# Substitutions in a nanobody against a Streptomyces DUF4253 domain-containing protein

Target sequence: MHVNSEACEKTPGAIRKALERRPDWLMGFTQDFMCAAGEFDQAAMDAAVDKWFPAACACATPGYVDEIEDIARRMNEGDTEGLVFWDSDGNAWDADNNPLPRRRSGS

Starting nanobody: QLQLVESGGGLVQAGGSLRLSCTASGSAYLMGWFRQGPGKEREFVASILVFSGITYYVDSVKGRFTISRDNAKNTLYLQMNSLKSEDTAVYYCAALAFSKSSSSLHWGKGTRVTVSS

Modelled complex:
Amino acid sequence: MHVNSEACEKTPGAIRKALERRPDWLMGFTQDFMCAAGEFDQAAMDAAVDKWFPAACACATPGYVDEIEDIARRMNEGDTEGLVFWDSDGNAWDADNNPLPRRRSGS
Amino acid sequence: QLQLVESGGGLVQAGGSLRLSCTASGSAYLMGWFRQGPGKEREFVASILVFSGITYYVDSVKGRFTISRDNAKNTLYLQMNSLKSEDTAVYYCAALAFSKSSSSLHWGKGTRVTVSS
Repeated sequence: MHVNSEACEKTPGAIRKALERRPDWLMGFTQDFMCAAGEFDQAAMDAAVDKWFPAACACATPGYVDEIEDIARRMNEGDTEGLVFWDSDGNAWDADNNPLPRRRSGS
Repeated sequence: QLQLVESGGGLVQAGGSLRLSCTASGSAYLMGWFRQGPGKEREFVASILVFSGITYYVDSVKGRFTISRDNAKNTLYLQMNSLKSEDTAVYYCAALAFSKSSSSLHWGKGTRVTVSS
């Protein structure tokens, strides 16, 4: 599953609309952004946009939030079967440190 | 690609404390710590949901370890108190990234924690 960074414009209005699917996330963005706007603090308004844009893109990408929450739930329950861990060199491993097949070039 | 750099590991006496740090190069939905002790599987330790701040802990560390995050520095912390010999392990920072070619976990190279009696 891949987040499409073009699925949502990087503007306060587009972020708010995309986050409607997650009222808790929308409340967080609204609090950050409206607090900054009330103080006429452009740097803080820009920071709120930067902070919440990735979440907005995730909400705008079909199925992505559900999948990452499932992975998070499995991690938190200690269920690492089937999880893939990528190291900084781009190699893939299972939770027992066994190497996994690398993706084919160009695919 | 998401880069995770751990630091703060070392040798500490039982009952002591250490704070681990992990700096991430990009955005993540979930960040956390795994550990691998001698001859053991890599196990979950703690995690934090980046946007809500909700935290999770394995039972064996509850009340002793605290996970937290500095959003401005994109840095994850694990405060480890009342350390026991069974906490000896390599600790790995892990992250579930939003924007990647796959929706998989990334982890760093680890930082070693040794708890002596």

All structures and binding changes described here are computational predictions, not laboratory measurements.

## Round 1: serine 47 to tyrosine, leucine 96 to valine

These substitutions are predicted to be deleterious, so the starting nanobody remains the parent sequence. Binder Tyr47 trades serine's hydrogen bond to target Asn76 for packing against Ala72 and Met75. The shorter Val96 still reaches target Ile68 but loses Ile71.

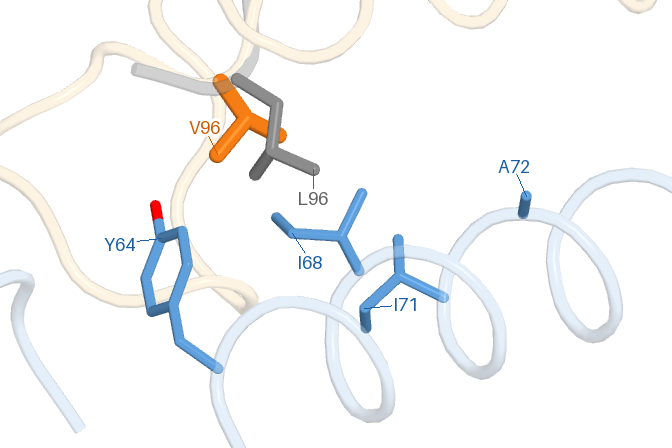
Leucine 96 to valine, with the old side chain gray, the new one orange, and target residues including Ile68 and Ile71 blue. The close-ups each come from a single predicted structure, whose polar contacts are dashed; the text counts only contacts that most of the models share.

## Round 2: serine 101 to proline, leucine 105 to glycine

Predicted binding is essentially unchanged, and the parent sequence stays. Binder Gly105 keeps its backbone hydrogen bonds but gives up packing against target Ile71, Leu83 and Phe85. Binder Pro101 may compensate by meeting target Tyr64, Glu67, Ile68 and Ile71.

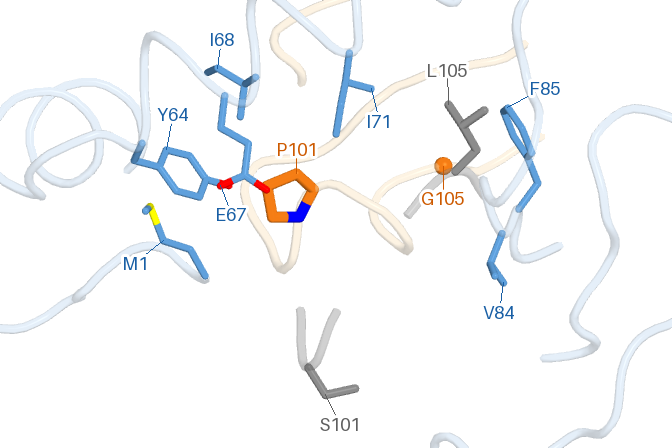
Serine 101 to proline and leucine 105 to glycine, with target Tyr64, Ile71 and Phe85.

## Round 3: tyrosine 29 to asparagine, leucine 105 to asparagine

Computed binding goes down sharply, and the pair is dropped. In the parent sequence, Tyr29 lies against target Trp25, Ile68 and Glu69, while Leu105 covers a nonpolar patch. The variant cannot be placed reliably, so its contacts are unknown.

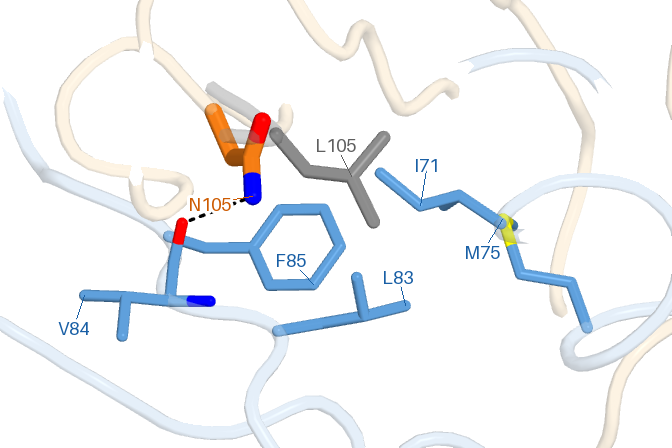
Leucine 105 to asparagine, with target Ile71, Leu83 and Phe85.

## Round 4: phenylalanine 51 to tyrosine, leucine 105 to asparagine

Predicted binding is stronger, and this variant becomes the parent sequence. Binder Tyr51 stays against target Trp52 and Ala55 while adding packing with Lys51 and a hydrogen bond to its backbone. Binder Asn105 loses target Ile71 and Leu83 but hydrogen-bonds through its side chain to the Val84 backbone. The new polar contacts may outweigh the lost packing.

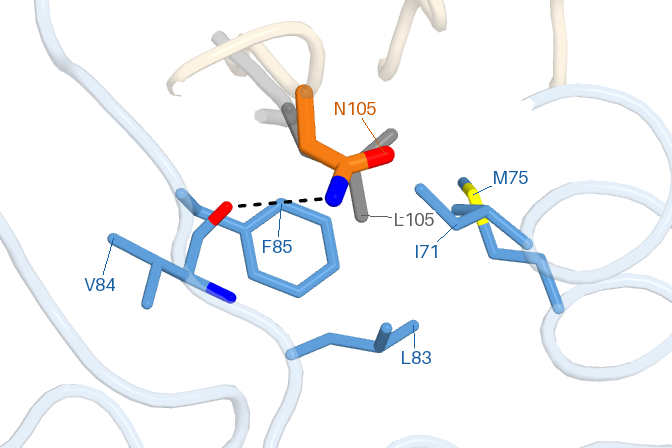
Leucine 105 to asparagine, with target Val84 and Phe85.

## Round 5: serine 27 to glycine, leucine 30 to valine

This pair is predicted to destabilize the complex greatly and is discarded. In the parent sequence, Ser27 only grazes target Pro54, and Leu30 rests on target Ala72. With no dependable model of the variant complex, the cause is unresolved.

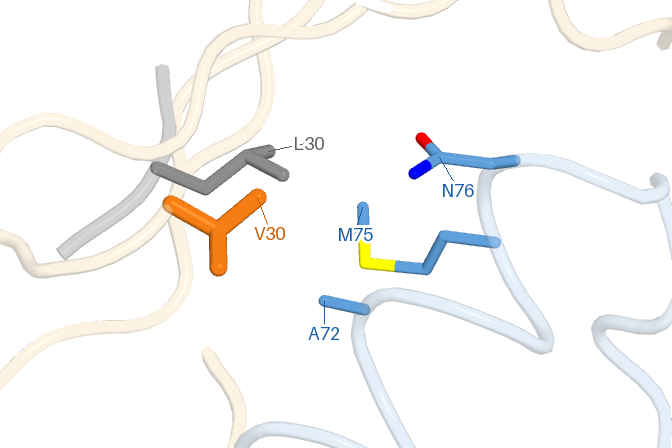
Leucine 30 to valine, with target Ala72 and Met75.

## Round 6: tyrosine 29 to phenylalanine, serine 103 to leucine

Predicted binding is greatly improved, and both substitutions carry forward. The nanobody shifts, and its ring at position 29, now lacking a hydroxyl, leaves target Trp25 and Ala72 for Pro54 and Ala58 while keeping Ile68. Binder position 103 moves from target Trp86 to Tyr64, Glu67 and Ile68. Both nonpolar side chains plausibly suit this largely hydrophobic surface, but their effects cannot be separated.

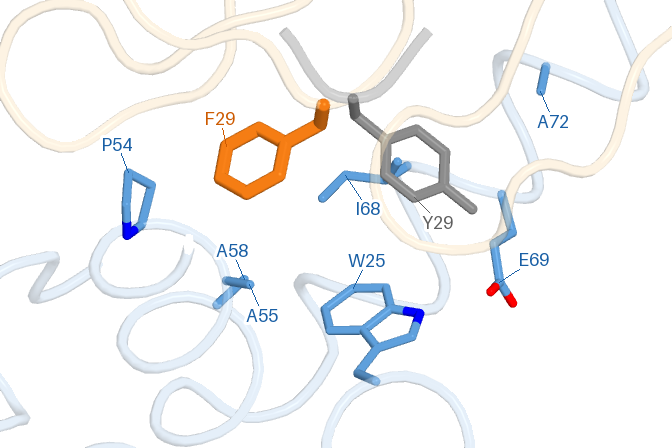
Tyrosine 29 to phenylalanine, with target Trp25, Pro54, Ala58 and Ile68.

## Round 7: serine 101 to glycine, asparagine 105 to leucine

Computed binding goes up, giving a new parent sequence. The restored binder Leu105 adds target Ile71, Met75 and Leu83 to the Phe85 contact, a patch chemically suited to leucine. Binder Gly101 exchanges a backbone hydrogen bond with target Val3 for one to Tyr64.

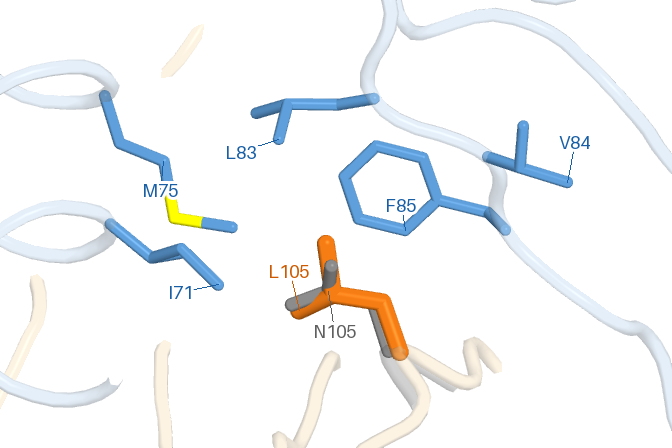
Asparagine 105 to leucine, with target Ile71, Met75, Leu83 and Phe85.

## Round 8: phenylalanine 29 to leucine, leucine 105 to asparagine

Predicted binding is much weaker, and neither substitution is kept. Binder Leu29 touches target Ala55 instead of Ala58, and Asn105 loses target Ile71, Met75 and Leu83. Because the same asparagine accompanies a gain in round 4, the missing ring or the shifted pose may matter here.

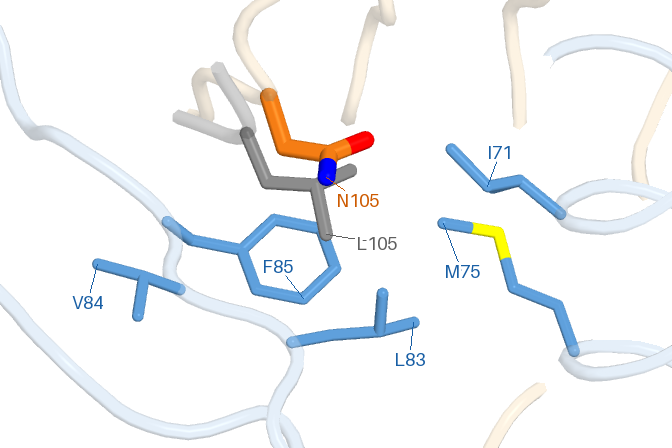
Leucine 105 to asparagine, with target Ile71, Met75 and Leu83.

## Round 9: tyrosine 51 to tryptophan, phenylalanine 98 to tyrosine

The combination is predicted to be strongly deleterious and is set aside. Binder Trp51 reaches target Ala58 and Ile68 but forfeits Lys51 and the hydrogen bond there. Binder Tyr98 keeps target Tyr64 while losing Cys57 and Ala58.

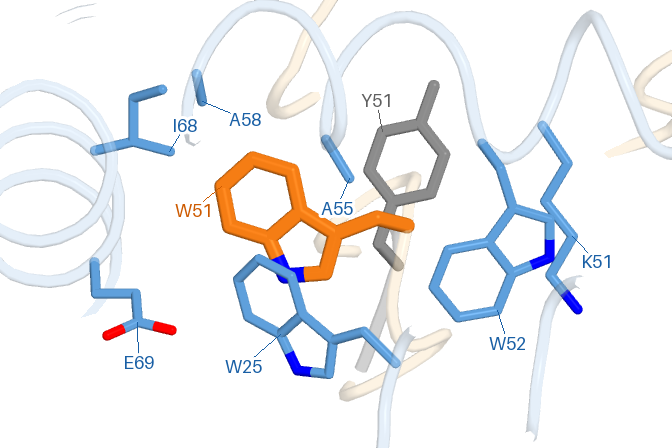
Tyrosine 51 to tryptophan, with target Lys51, Trp52 and Ala55.

## Round 10: leucine 105 to arginine, histidine 106 to leucine

Predicted binding is greatly reduced, so the parent sequence stands. Binder Arg105 hydrogen-bonds to the backbone of target Asp94 and Ala95 but leaves Ile71, Met75 and Leu83, as might be expected of a charged group. Binder position 106 goes from marginal contact to nothing consistent.

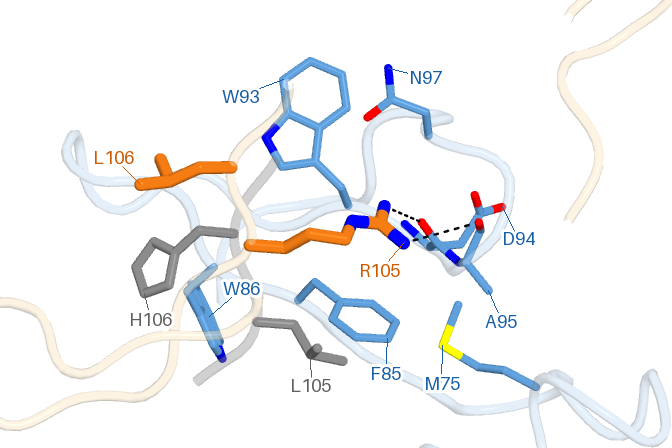
Leucine 105 to arginine and histidine 106 to leucine, with target Phe85, Asp94 and Ala95.

## Round 11: phenylalanine 98 to isoleucine, leucine 105 to phenylalanine

Computed binding goes down, and the variant is not retained. Binder Phe105 meets the same target residues as leucine, whereas Ile98 loses target Cys57 and Ala58. Lost reach at position 98 may contribute, although a cost from the bulkier Phe105 is also possible.

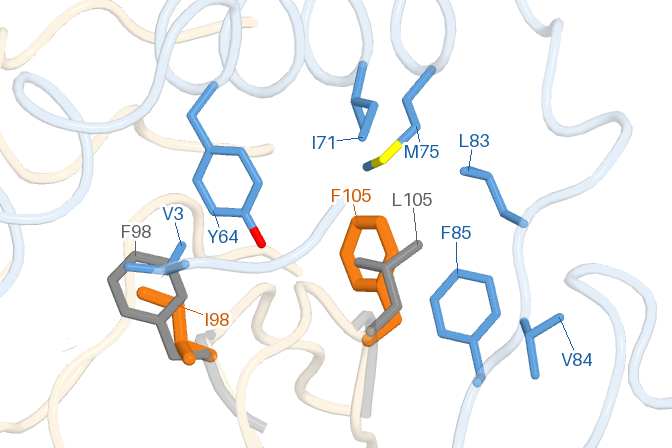
Phenylalanine 98 to isoleucine and leucine 105 to phenylalanine, with target Tyr64, Ile71 and Phe85.

## Round 12: leucine 96 to isoleucine, leucine 103 to phenylalanine

Together these are predicted to destabilize the complex severely, leaving the parent sequence in place. Binder Ile96 loses target Ile68, while Phe103 leaves target Glu67 and spreads onto Pro54 and Ala58. There it may compete with binder Phe29 for the same surface.

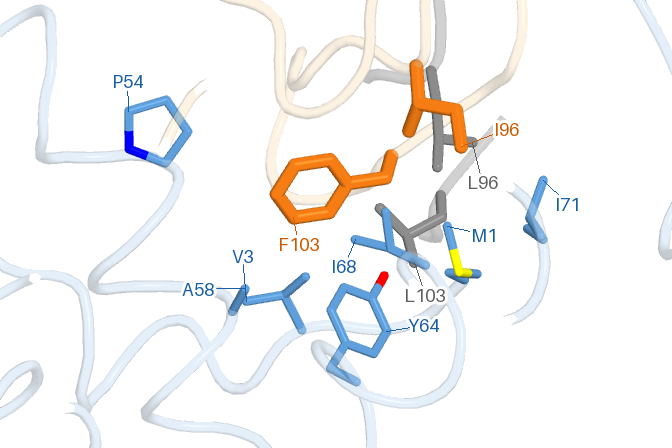
Leucine 96 to isoleucine and leucine 103 to phenylalanine, with target Pro54, Ala58 and Ile68.

## Round 13: tyrosine 51 to isoleucine, serine 102 to glycine

Predicted binding is far weaker, and both are dropped. Binder Ile51 retains tyrosine's packing partners, but its side chain cannot hydrogen-bond to target Lys51. Binder Gly102 makes little contact, like serine, yet may loosen its loop, since neighbouring Gly101 loses its bond to target Tyr64.

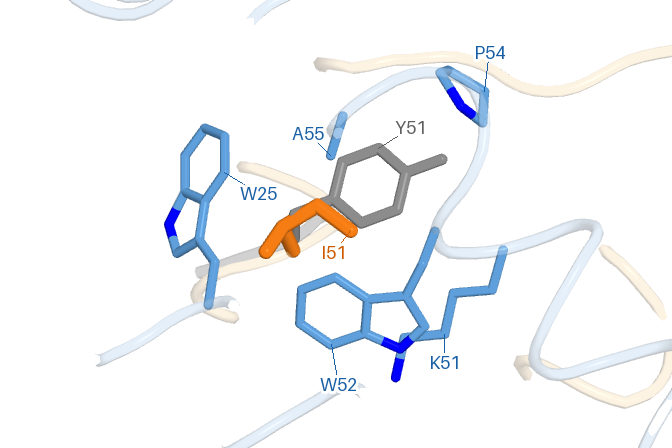
Tyrosine 51 to isoleucine, with target Trp25, Lys51 and Trp52.

## Round 14: tyrosine 56 to glycine, leucine 96 to glutamine

The pair reduces predicted binding and is not adopted. Without its ring, binder position 56 loses target Ala72 and only brushes Asn76. Binder Gln96 gains a hydrogen bond to target Tyr64 but loses Ile71 and sets a polar side chain against nonpolar Ile68.

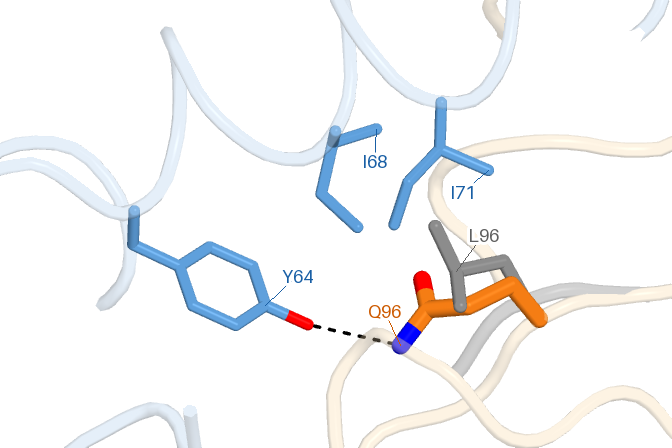
Leucine 96 to glutamine, with target Tyr64, Ile68 and Ile71.

## Round 15: phenylalanine 29 to serine, phenylalanine 98 to isoleucine

Computed binding goes down steeply, and the parent sequence is kept. Binder Ser29 hydrogen-bonds to target Tyr64 and vacates Pro54 and Ala58, which binder Ile98 now contacts. In this rearranged interface, binder Tyr51 loses its bond to target Lys51 and forms one with Glu69.

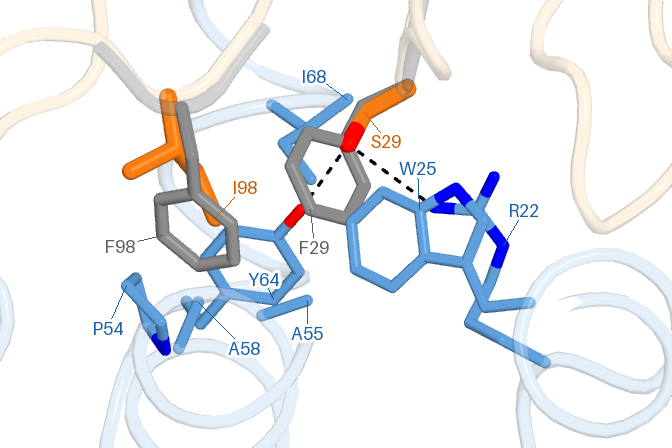
Phenylalanine 29 to serine and phenylalanine 98 to isoleucine, with the old binder overlaid on the new pose beside target Pro54, Ala58 and Tyr64.

## Round 16: serine 52 to tryptophan, leucine 105 to tryptophan

The two tryptophans are predicted to be highly deleterious and are discarded. Binder Trp52 gains packing against target Trp25, Ile68 and Glu69, plus a hydrogen bond to Glu69, while binder Trp105 keeps leucine's partners. These contacts do not explain the decline, although losses at binder Leu30, Phe34 and Gln36 suggest that the added bulk disturbs the fit elsewhere.

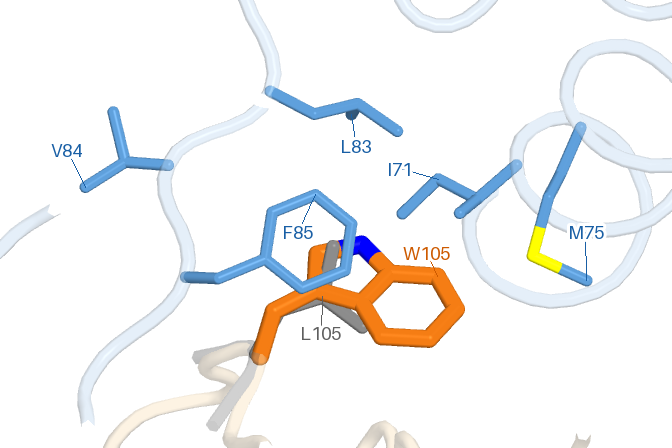
Leucine 105 to tryptophan, with target Ile71, Met75 and Phe85.

## Round 17: tyrosine 51 to phenylalanine, leucine 105 to proline

Predicted binding is sharply reduced, and neither substitution carries forward. Binder Phe51 preserves the ring's packing but lacks the hydroxyl that bonds to target Lys51. Binder Pro105 retains target Met75 and Phe85 but no longer reaches Ile71 or Leu83.

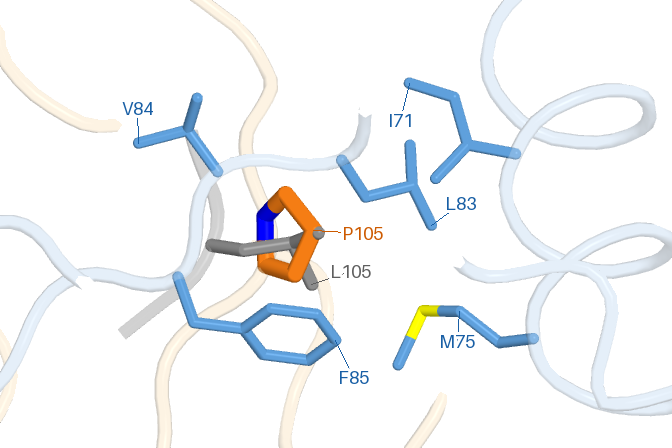
Leucine 105 to proline, with target Ile71, Leu83 and Phe85.

## The resulting design and what the predictions favor

The best design is the round 7 variant, whose predicted binding is far stronger than that of the starting nanobody and whose interface is confidently modelled. It carries tyrosine 29 to phenylalanine, phenylalanine 51 to tyrosine, serine 101 to glycine and serine 103 to leucine.

Final sequence: QLQLVESGGGLVQAGGSLRLSCTASGSAFLMGWFRQGPGKEREFVASILVYSGITYYVDSVKGRFTISRDNAKNTLYLQMNSLKSEDTAVYYCAALAFSKGSLSLHWGKGTRVTVSS

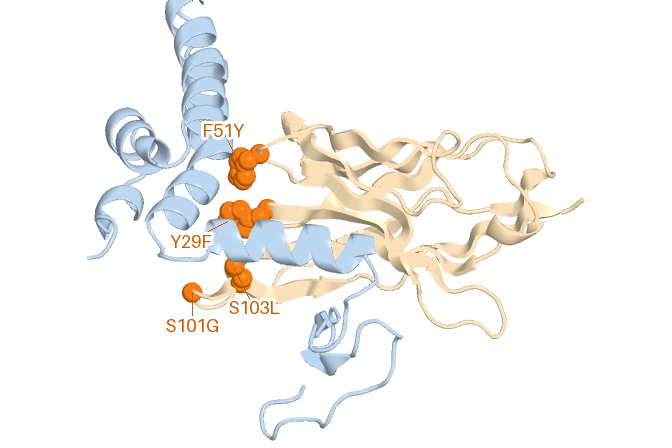
The final complex, with the target pale blue, the binder pale orange and side chains that differ from the start as orange spheres.

Because substitutions come in pairs, preferences at single positions are inferences. The predictions favor nonpolar coverage of the target helices by binder Phe29, Leu30, Leu96, Phe98 and Leu103, which together span target Pro54, Ala58, Tyr64, Ile68 and Ile71. They also favor tyrosine at binder position 51, combining ring packing with a hydrogen bond to the target Lys51 backbone, and Gly101, whose backbone bonds to target Tyr64.

Binder Leu105 and Trp107 pair with the target strand through backbone hydrogen bonds to Trp86. Leucine also covers target Ile71, Met75, Leu83 and Phe85, although glycine and asparagine are tolerated at this position in some early combinations. The predictions disfavor pairs that remove the rings at binder positions 29, 56 or 98, enlarge positions 51, 52 or 105 beyond their final size, or replace Leu96 or Leu103. New hydrogen bonds gained at the expense of nonpolar packing seldom come with stronger predicted binding.